User: How can a minibinder cover a greasy patch while also satisfying the charged and polar groups around its rim? The site is on a DUF1285 domain-containing protein from Salinicola.

Target: MKLDTLFQQFDPQSIPPLAQWDPPFCGDMDLTISASGDWIHEGSPIRRPALVELLSRVLRREADGDYYLVTPAEKLRIVVEDLPLLITDADRVDADWVAVTAGGDRVPLDATHRLTLLSGPGGDLLPALPVRHGLRARLHRNLFYRWVELAERRDDEMGLWSGGVWHVLGRFDDGAP

Starting binder: RRRRRMRRRLRRIRRRLKRQGADGVDAFIDYFRDRLERDPDIDIDEFLDILERIVGRRRRRRR

In silico complex, binder last:
């Protein structure tokens, strides 16, 4: 059996199995995920997207609201200014949407992955999508505008149907009729 | 040849994690080895430098 076949037997979002690990907190790491999505290690941006994607596989948001890079033995806290992941594209599959993060996660918009509004760094409510391990993603501006062009109105909300549930992109009352 | 250097560093990380009694070490190391072998765009040394900090291999003694 090839290693690729073995990994295909597991949920790719559960590899590595972060939920199984409860290591001690061992301090802070000088790593910041900026509001624009840059990963800044010791003052320098990590420029290779593949490295960012790989590091994101050991990133976890814990119940205290903080973010940790986690191994089986230790965890280190990092700084996340807004949300750690970014959705850059989406595919239409029949009547439903599948979001694609910059790191290649494919997240169906459905009842368990619901687009909702969360306060952003300026205080405005902005869409966010849960992805994995407590991590959530913002929408890239181009995707947000694409979805707004397709959006429907329900009461004071604009949004999309996907997976049989409503997904919120914004509220009309934010802009005052 | 880069694969041989990468595998040596990962073996050292594996040994350290196992001495600390951590569960899931082999799955953890195997996942990253496979990703580094498959993806030529990943800077192996930069990733392993960061990974070693996360596993607590940061101390260097002064002479």
């Amino acid at each position: 059996m090839k290693l690729d076949t073995l990994f295909q037997q597991f949920d790719p979002q559960s590899i590595p199995p972060l939920a199984q690990w409860d290591p001690p907190f061992c301090g802070d790491m000088d790593l910041t995920i900026s509001a624009s999505g840059d990963w800044i290690h010791e003052g320098s941006p990590i420029r290779r997207p593949a490295l960012v994607e790989l590091l994101s596989r050991v990133l976890r948001r814990e119940a205290d609201g903080d973010y940790y890079l986690v191994t089986p033995a230790e965890k280190l806290r990092i700084v996340v200014e807004d949300l750690p992941l970014l959705i850059t594209d989406a595919d239409r599959v029949d009547a439903d949407w599948v979001a694609v993060t910059a790191g290649g996660d494919r997240v169906p918009l459905d009842a368990t992955h619901r687009l909702t509004l969360l306060s952003g760094p300026g205080g405005d409510l902005l869409p966010a999508l849960p992805v994995r391990h407590g991590l959530r993603a913002r929408l890239h501006r181009n995707l947000f505008y694409r979805w707004v062009e397709l959006a429907e109105r329900r009461d004071d909300e604009m949004g999309l149907w996907s997976g049989g549930v409503w997904h919120v992109l914004g509220r009309f009352d934010d802009g005052a009729p | 040849r880069r694969r041989r250097r990468m595998r040596r560093r990962l073996r050292r990380i594996r040994r350290r994690l196992k001495r600390q009694g951590a569960d899931g070490v082999d799955a953890f190391i195997d996942y990253f080895r496979d990703r580094l072998e498959r993806d030529p765009d990943i800077d192996i040394d930069e990733f392993l430098d960061i990974l070693e900090r996360i596993v607590g291999r940061r101390r260097r003694r002064r002479r």

Advisor: The binder begins with F32 and F47 against a leucine-rich target helix, and F28 against target W21, T71 and P72. Residues are the binder's unless marked as the target's. All structures and effects here are computed, and none is confirmed by experiment.

User: R38, in helix 2, has no lasting target contact. Is the R38K mutant predicted to be stronger or weaker than the start?

Advisor: Neither; predicted binding is about equal. Lysine keeps the charge and likewise finds no steady partner. The start remains the incumbent, the best design so far.

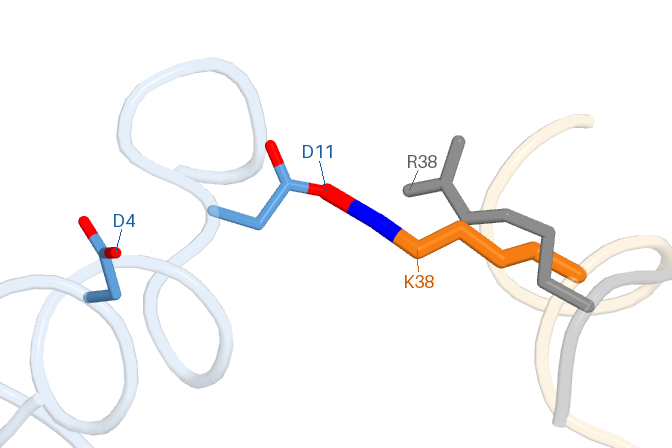
R38K near target D4 and D11, with the old side chain gray, the new one orange and target residues blue. The close-ups each come from a single predicted structure, whose polar contacts are dashed; some don't hold up in repeat predictions, and the text doesn't count them.

User: Q20 in helix 1 touches target A73, and I54 in helix 3 touches target L69, T71 and L76. Which is modelled to bind more tightly, the Q20R/I54L mutant or the incumbent?

Advisor: The mutant, so both swaps carry forward. R20 keeps the old contact and adds a salt bridge to target E74, while L54 settles against target M29 and L69. Charge pairing, a better hydrophobic fit or both could be responsible.

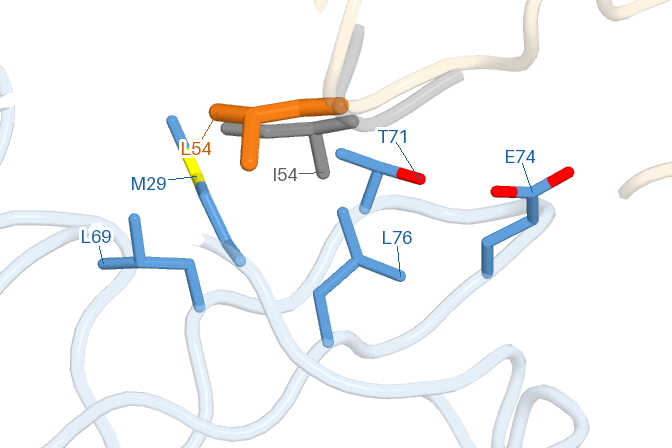
I54L among target M29, L69, T71 and L76.

User: R35 in helix 2 pairs with target E53 and rests on target L54, close to the like charge of target R57. Which way does R35Y push predicted binding?

Advisor: Sharply downward, leaving no reliable pose. Losing the salt bridge probably outweighs any relief from repulsion.

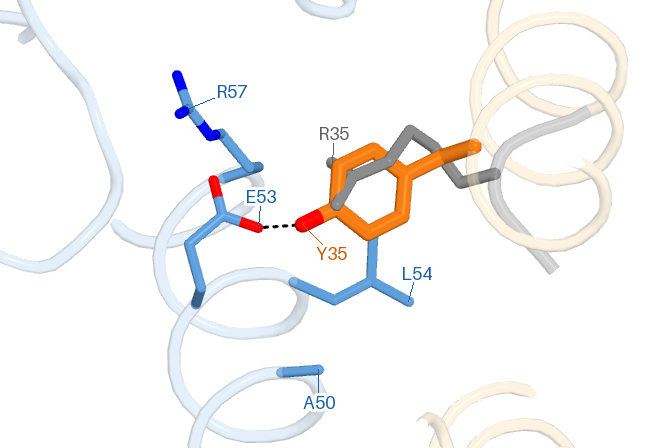
R35Y beside target E53, L54 and R57.

User: L17 in helix 1 touches target A73, and Y31 in helix 2 touches target I15. Would one expect L17A with Y31R to bind less well than the incumbent?

Advisor: Yes, far weaker binding is predicted, and the binder cannot be placed with confidence. Both swaps remove hydrophobic surface, and R31 may repel target R57, but their shares cannot be separated.

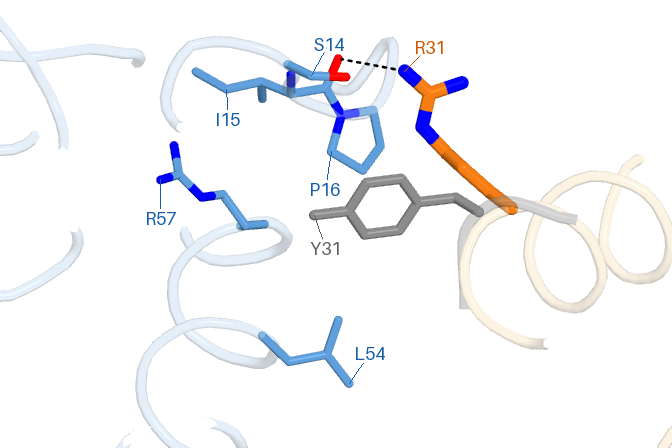
Y31R near target I15, P16, L54 and R57.

User: Does Y31F with R35H, changing the ring against target I15 and the partner of target E53, leave predicted affinity intact?

Advisor: No, it drops. F31 touches target I15 and R57, and H35 still meets target L54, but the salt bridge is gone. That loss is a plausible cause, though neither swap is isolated.

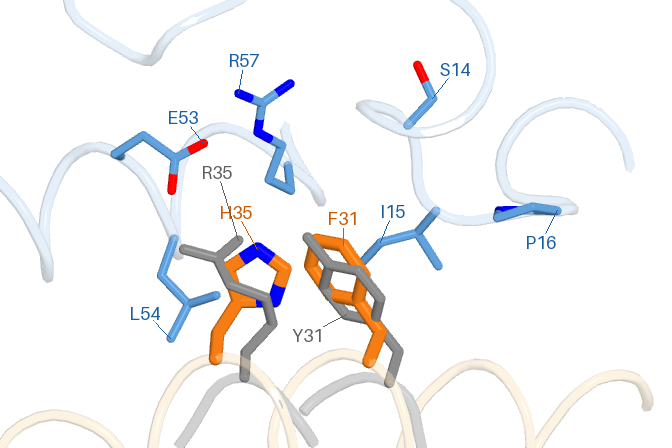
Y31F and R35H with target I15, E53, L54 and R57.

User: At those same contacts, is Y31F with R35Y predicted to be stronger or weaker than the incumbent?

Advisor: Much weaker, with no dependable pose. R35Y did this alone, so Y31F evidently fails to rescue it.

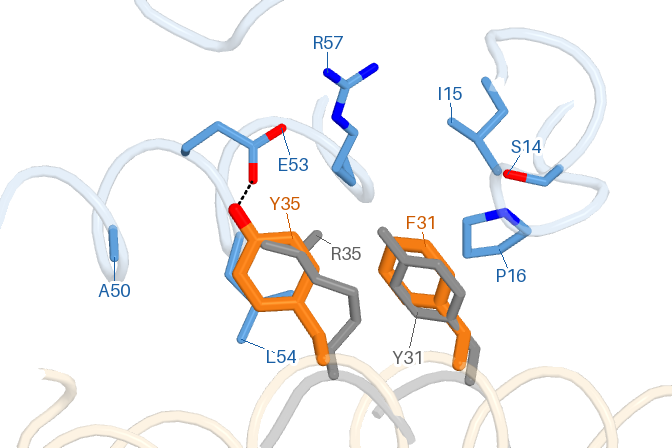
Y31F and R35Y with target I15, E53, L54 and R57.

User: A22, in the loop after helix 1, lies against target P72 and A73, while R38 has no steady partner. Which should bind more tightly, A22R with R38K or the incumbent?

Advisor: The incumbent, by prediction. R22 keeps both contacts, but R20 loses its packing against target E74. Since R38K was neutral earlier, the long, charged R22 is the likelier cause.

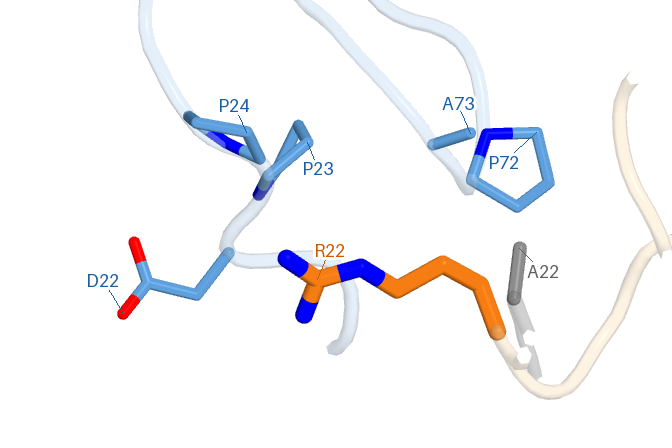
A22R near target D22, P72 and A73.

User: Where does A22P, at that same contact with target P72 and A73, send computed binding?

Advisor: Far downward, and the pose becomes uncertain. Proline restricts the backbone and lacks an amide hydrogen, which may distort this loop.

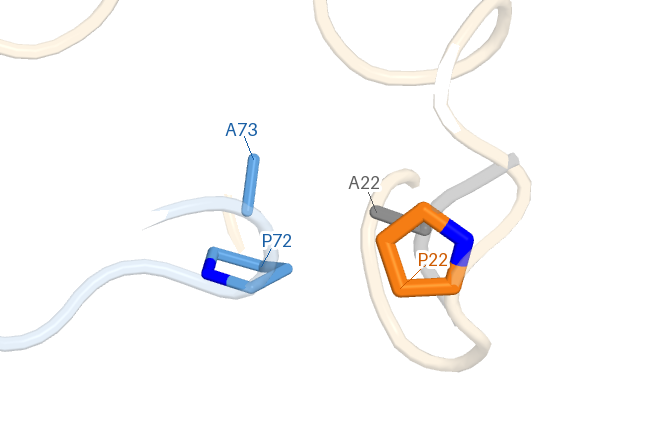
A22P laid onto the earlier design's pose, beside target P72 and A73.

User: The binder's R57, in helix 4, makes no stable target contact. Is the R57K mutant predicted to bind less well than the incumbent?

Advisor: No, better binding is predicted, and this mutant becomes the incumbent. K57 has no steady partner either, so the contacts don't explain the gain.

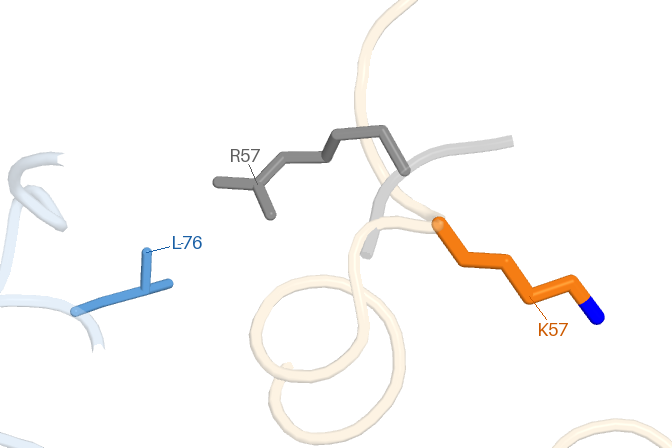
R57K with target L76.

User: I42, in the loop before helix 3, sits against target A50 and L54. Does I42F preserve modelled affinity?

Advisor: No, it falls steeply. F42 retains only target L54, and V55 loses target T71. The larger ring may shift how helix 3 sits.

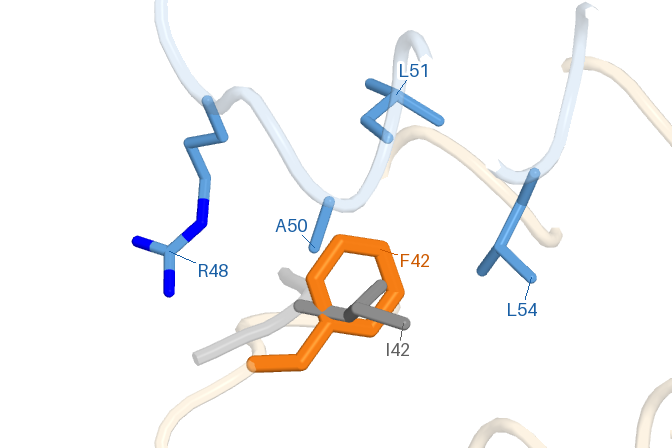
I42F beside target R48, A50, L51 and L54.

User: R59 in helix 4 just grazes target C26. Is R59K a stronger or weaker binder in the predictions?

Advisor: Neither, so the incumbent stays. K59 has no lasting contact. Elsewhere, L54 gains a backbone hydrogen bond to target T71 and A22 loses target A73, with little apparent net effect.

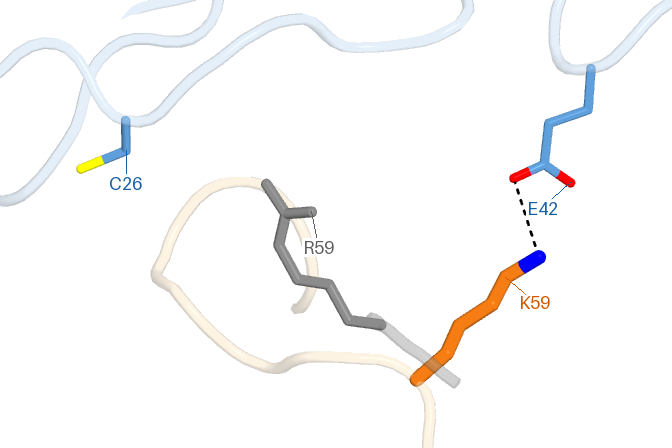
R59K near target C26 and E42.

User: R20 touches target A73 and pairs with target E74, and V55 in helix 3 rests on target T71. Which is computed to hold more tightly, R20L with V55K or the incumbent?

Advisor: The incumbent, by a wide margin; the mutant has no convincing pose. Leucine cannot form the salt bridge, and lysine puts charge into a packing position, so either could be costly.

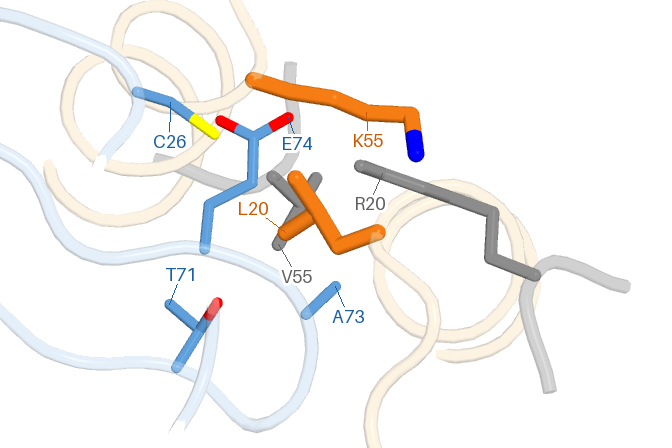
R20L and V55K laid onto the earlier design's pose, near target T71, A73 and E74.

User: F47 in helix 3 nestles among target L51, L54 and L55. In which direction does F47L move predicted binding?

Advisor: Strongly downward, with no trustworthy placement. Leucine is also hydrophobic, so this leucine cluster probably needs the ring's size and flat face.

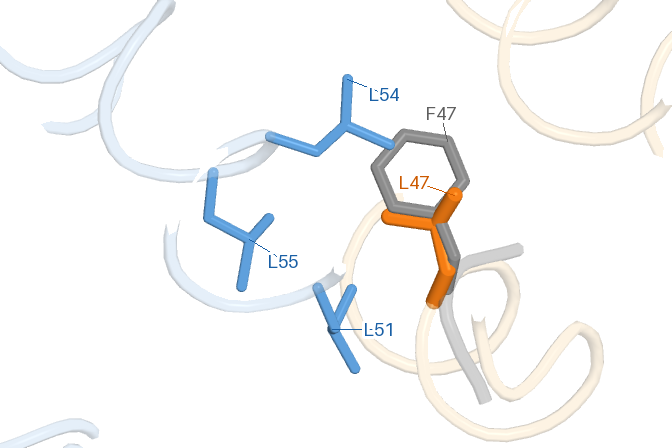
F47L among target L51, L54 and L55.

User: I50 in helix 3 contacts target H41 and L55. Should I50H be expected to bind less well?

Advisor: Yes, much less well. H50 keeps both contacts, hydrogen-bonds to target H41 and reaches target I46, but helix 1 loses some packing. A new hydrogen bond may not repay burying a polar ring.

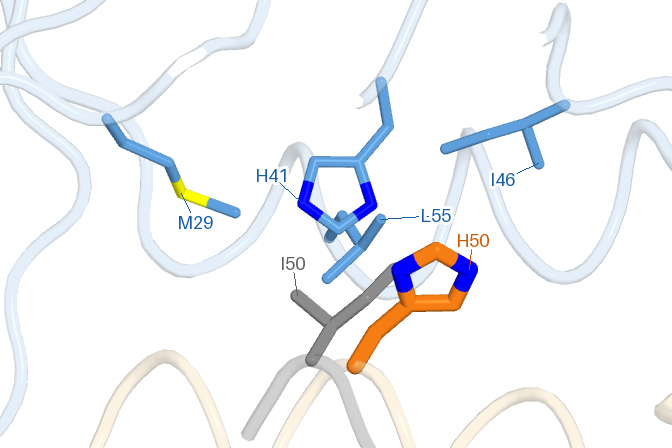
I50H among target M29, H41, I46 and L55.

User: R53 in helix 3 forms a salt bridge with target E42. Does R53Q leave predicted affinity unchanged?

Advisor: No, it increases, giving a new incumbent. Q53 hydrogen-bonds to target H41 and E42 and lies against target M29. The shorter, neutral amide seems to fit this partly greasy edge better than arginine.

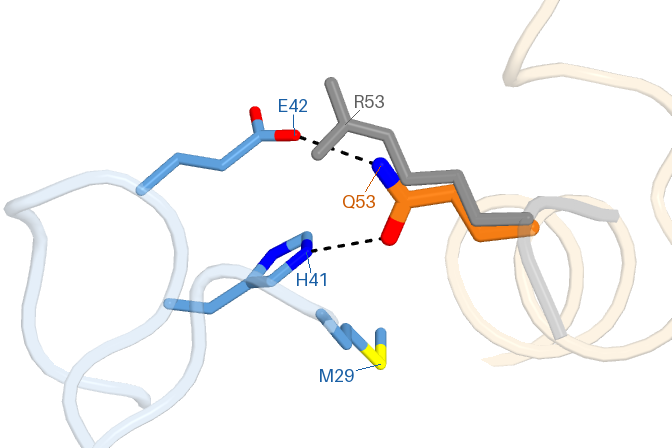
R53Q beside target M29, H41 and E42.

User: I50 now touches target M29, H41 and L55. Is I50V modelled as stronger or weaker?

Advisor: Far weaker, although V50 keeps all those neighbors. The contacts alone don't explain it; perhaps the smaller side chain leaves a gap.

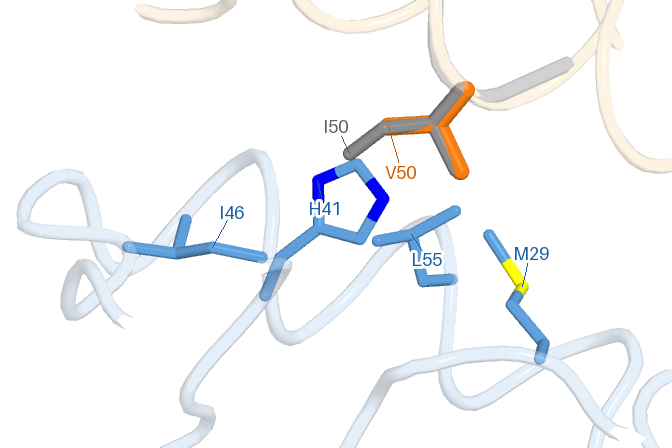
I50V among target M29, H41, I46 and L55.

User: Loop residues D39 and G56 only brush target A50 and E74, respectively. Which is predicted to bind better, D39H with G56A or the incumbent?

Advisor: The incumbent, by far, and the mutant's pose is unresolved. Aspartate and glycine often support turns, so either swap might disturb the binder's own shape.

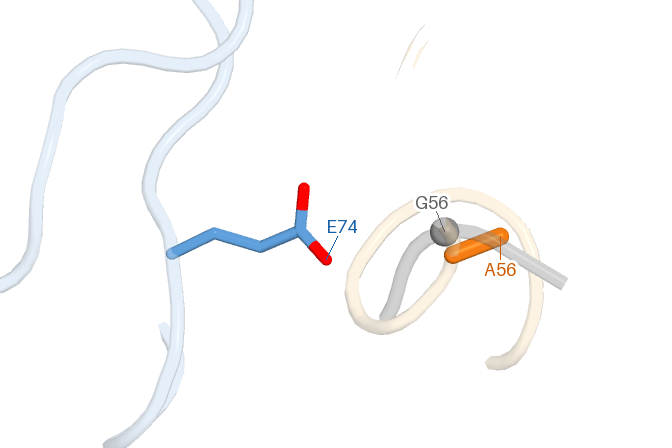
G56A beside target E74.

User: A22 still rests on target P72 and A73. Which way does A22V push computed binding?

Advisor: It stays about level, so alanine is retained. Valine makes the same contacts, suggesting room for a little nonpolar bulk but no reward for it.

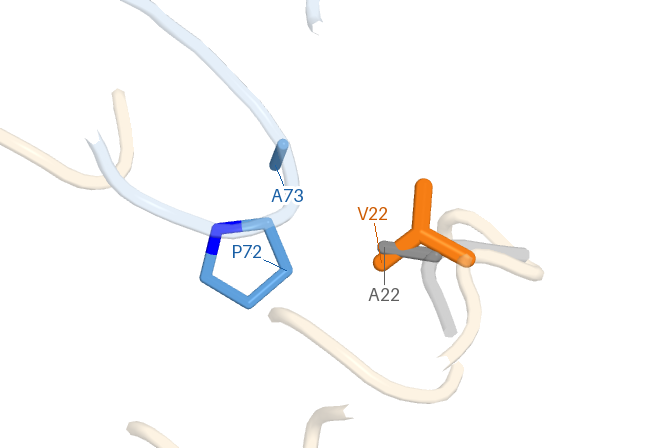
A22V beside target P72 and A73.

User: The binder's L54 now meets target M29, L69 and L76. Is the L54V mutant expected to bind less well than the incumbent?

Advisor: Yes, its predicted binding is weaker. V54 touches target L69, V70, T71 and L76 and makes a backbone hydrogen bond to that threonine, but loses target M29. Leucine's reach toward the methionine may matter more than the added contacts.

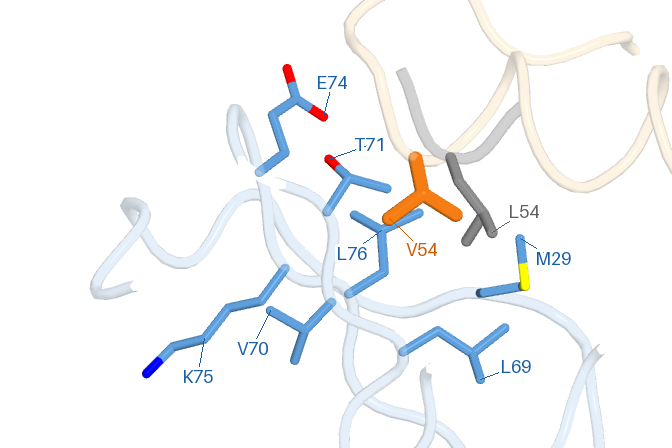
L54V among target M29, L69, T71 and L76.

User: Which design comes out best overall?

Advisor: The one carrying Q20R, R53Q, I54L and R57K: RRRRRMRRRLRRIRRRLKRRGADGVDAFIDYFRDRLERDPDIDIDEFLDILEQLVGKRRRRRR

It is predicted to bind far better than the start, with a confident interface in which R59 and R62 also form salt bridges to target E74 and E42, respectively.

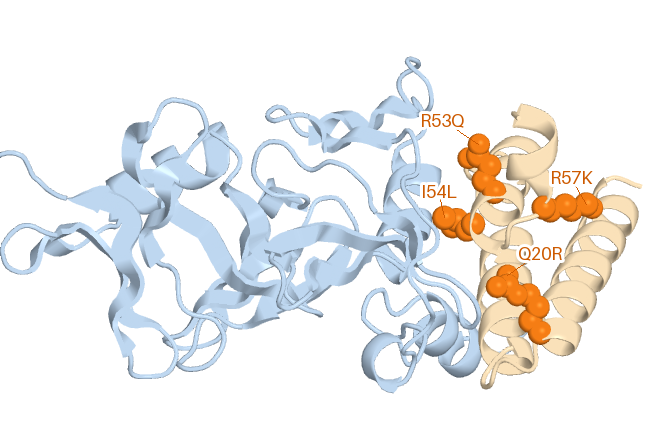
The whole final complex, with the target pale blue, the binder pale orange and side chains that differ from the start as orange spheres.

User: What does this target want from a binder?

Advisor: The predictions favor a closely fitted hydrophobic center: phenylalanine at 47, isoleucines at 42 and 50, and a leucine at 54 that reaches target M29. F28 and F32 add aromatic packing, though no swap tests them. At the rim, they favor arginine at 35 for target E53 and glutamine at 53 for target H41 and E42. Arginine at 20 pairs with target E74, but its benefit is not separated from that of I54L, and the preference for lysine at 57 is unexplained.

They disfavor shrinking 47, 50 or 54, putting a polar ring at 50 or an aromatic one at 35 or 42, and placing proline, or probably arginine, at 22, where a small nonpolar side chain suffices.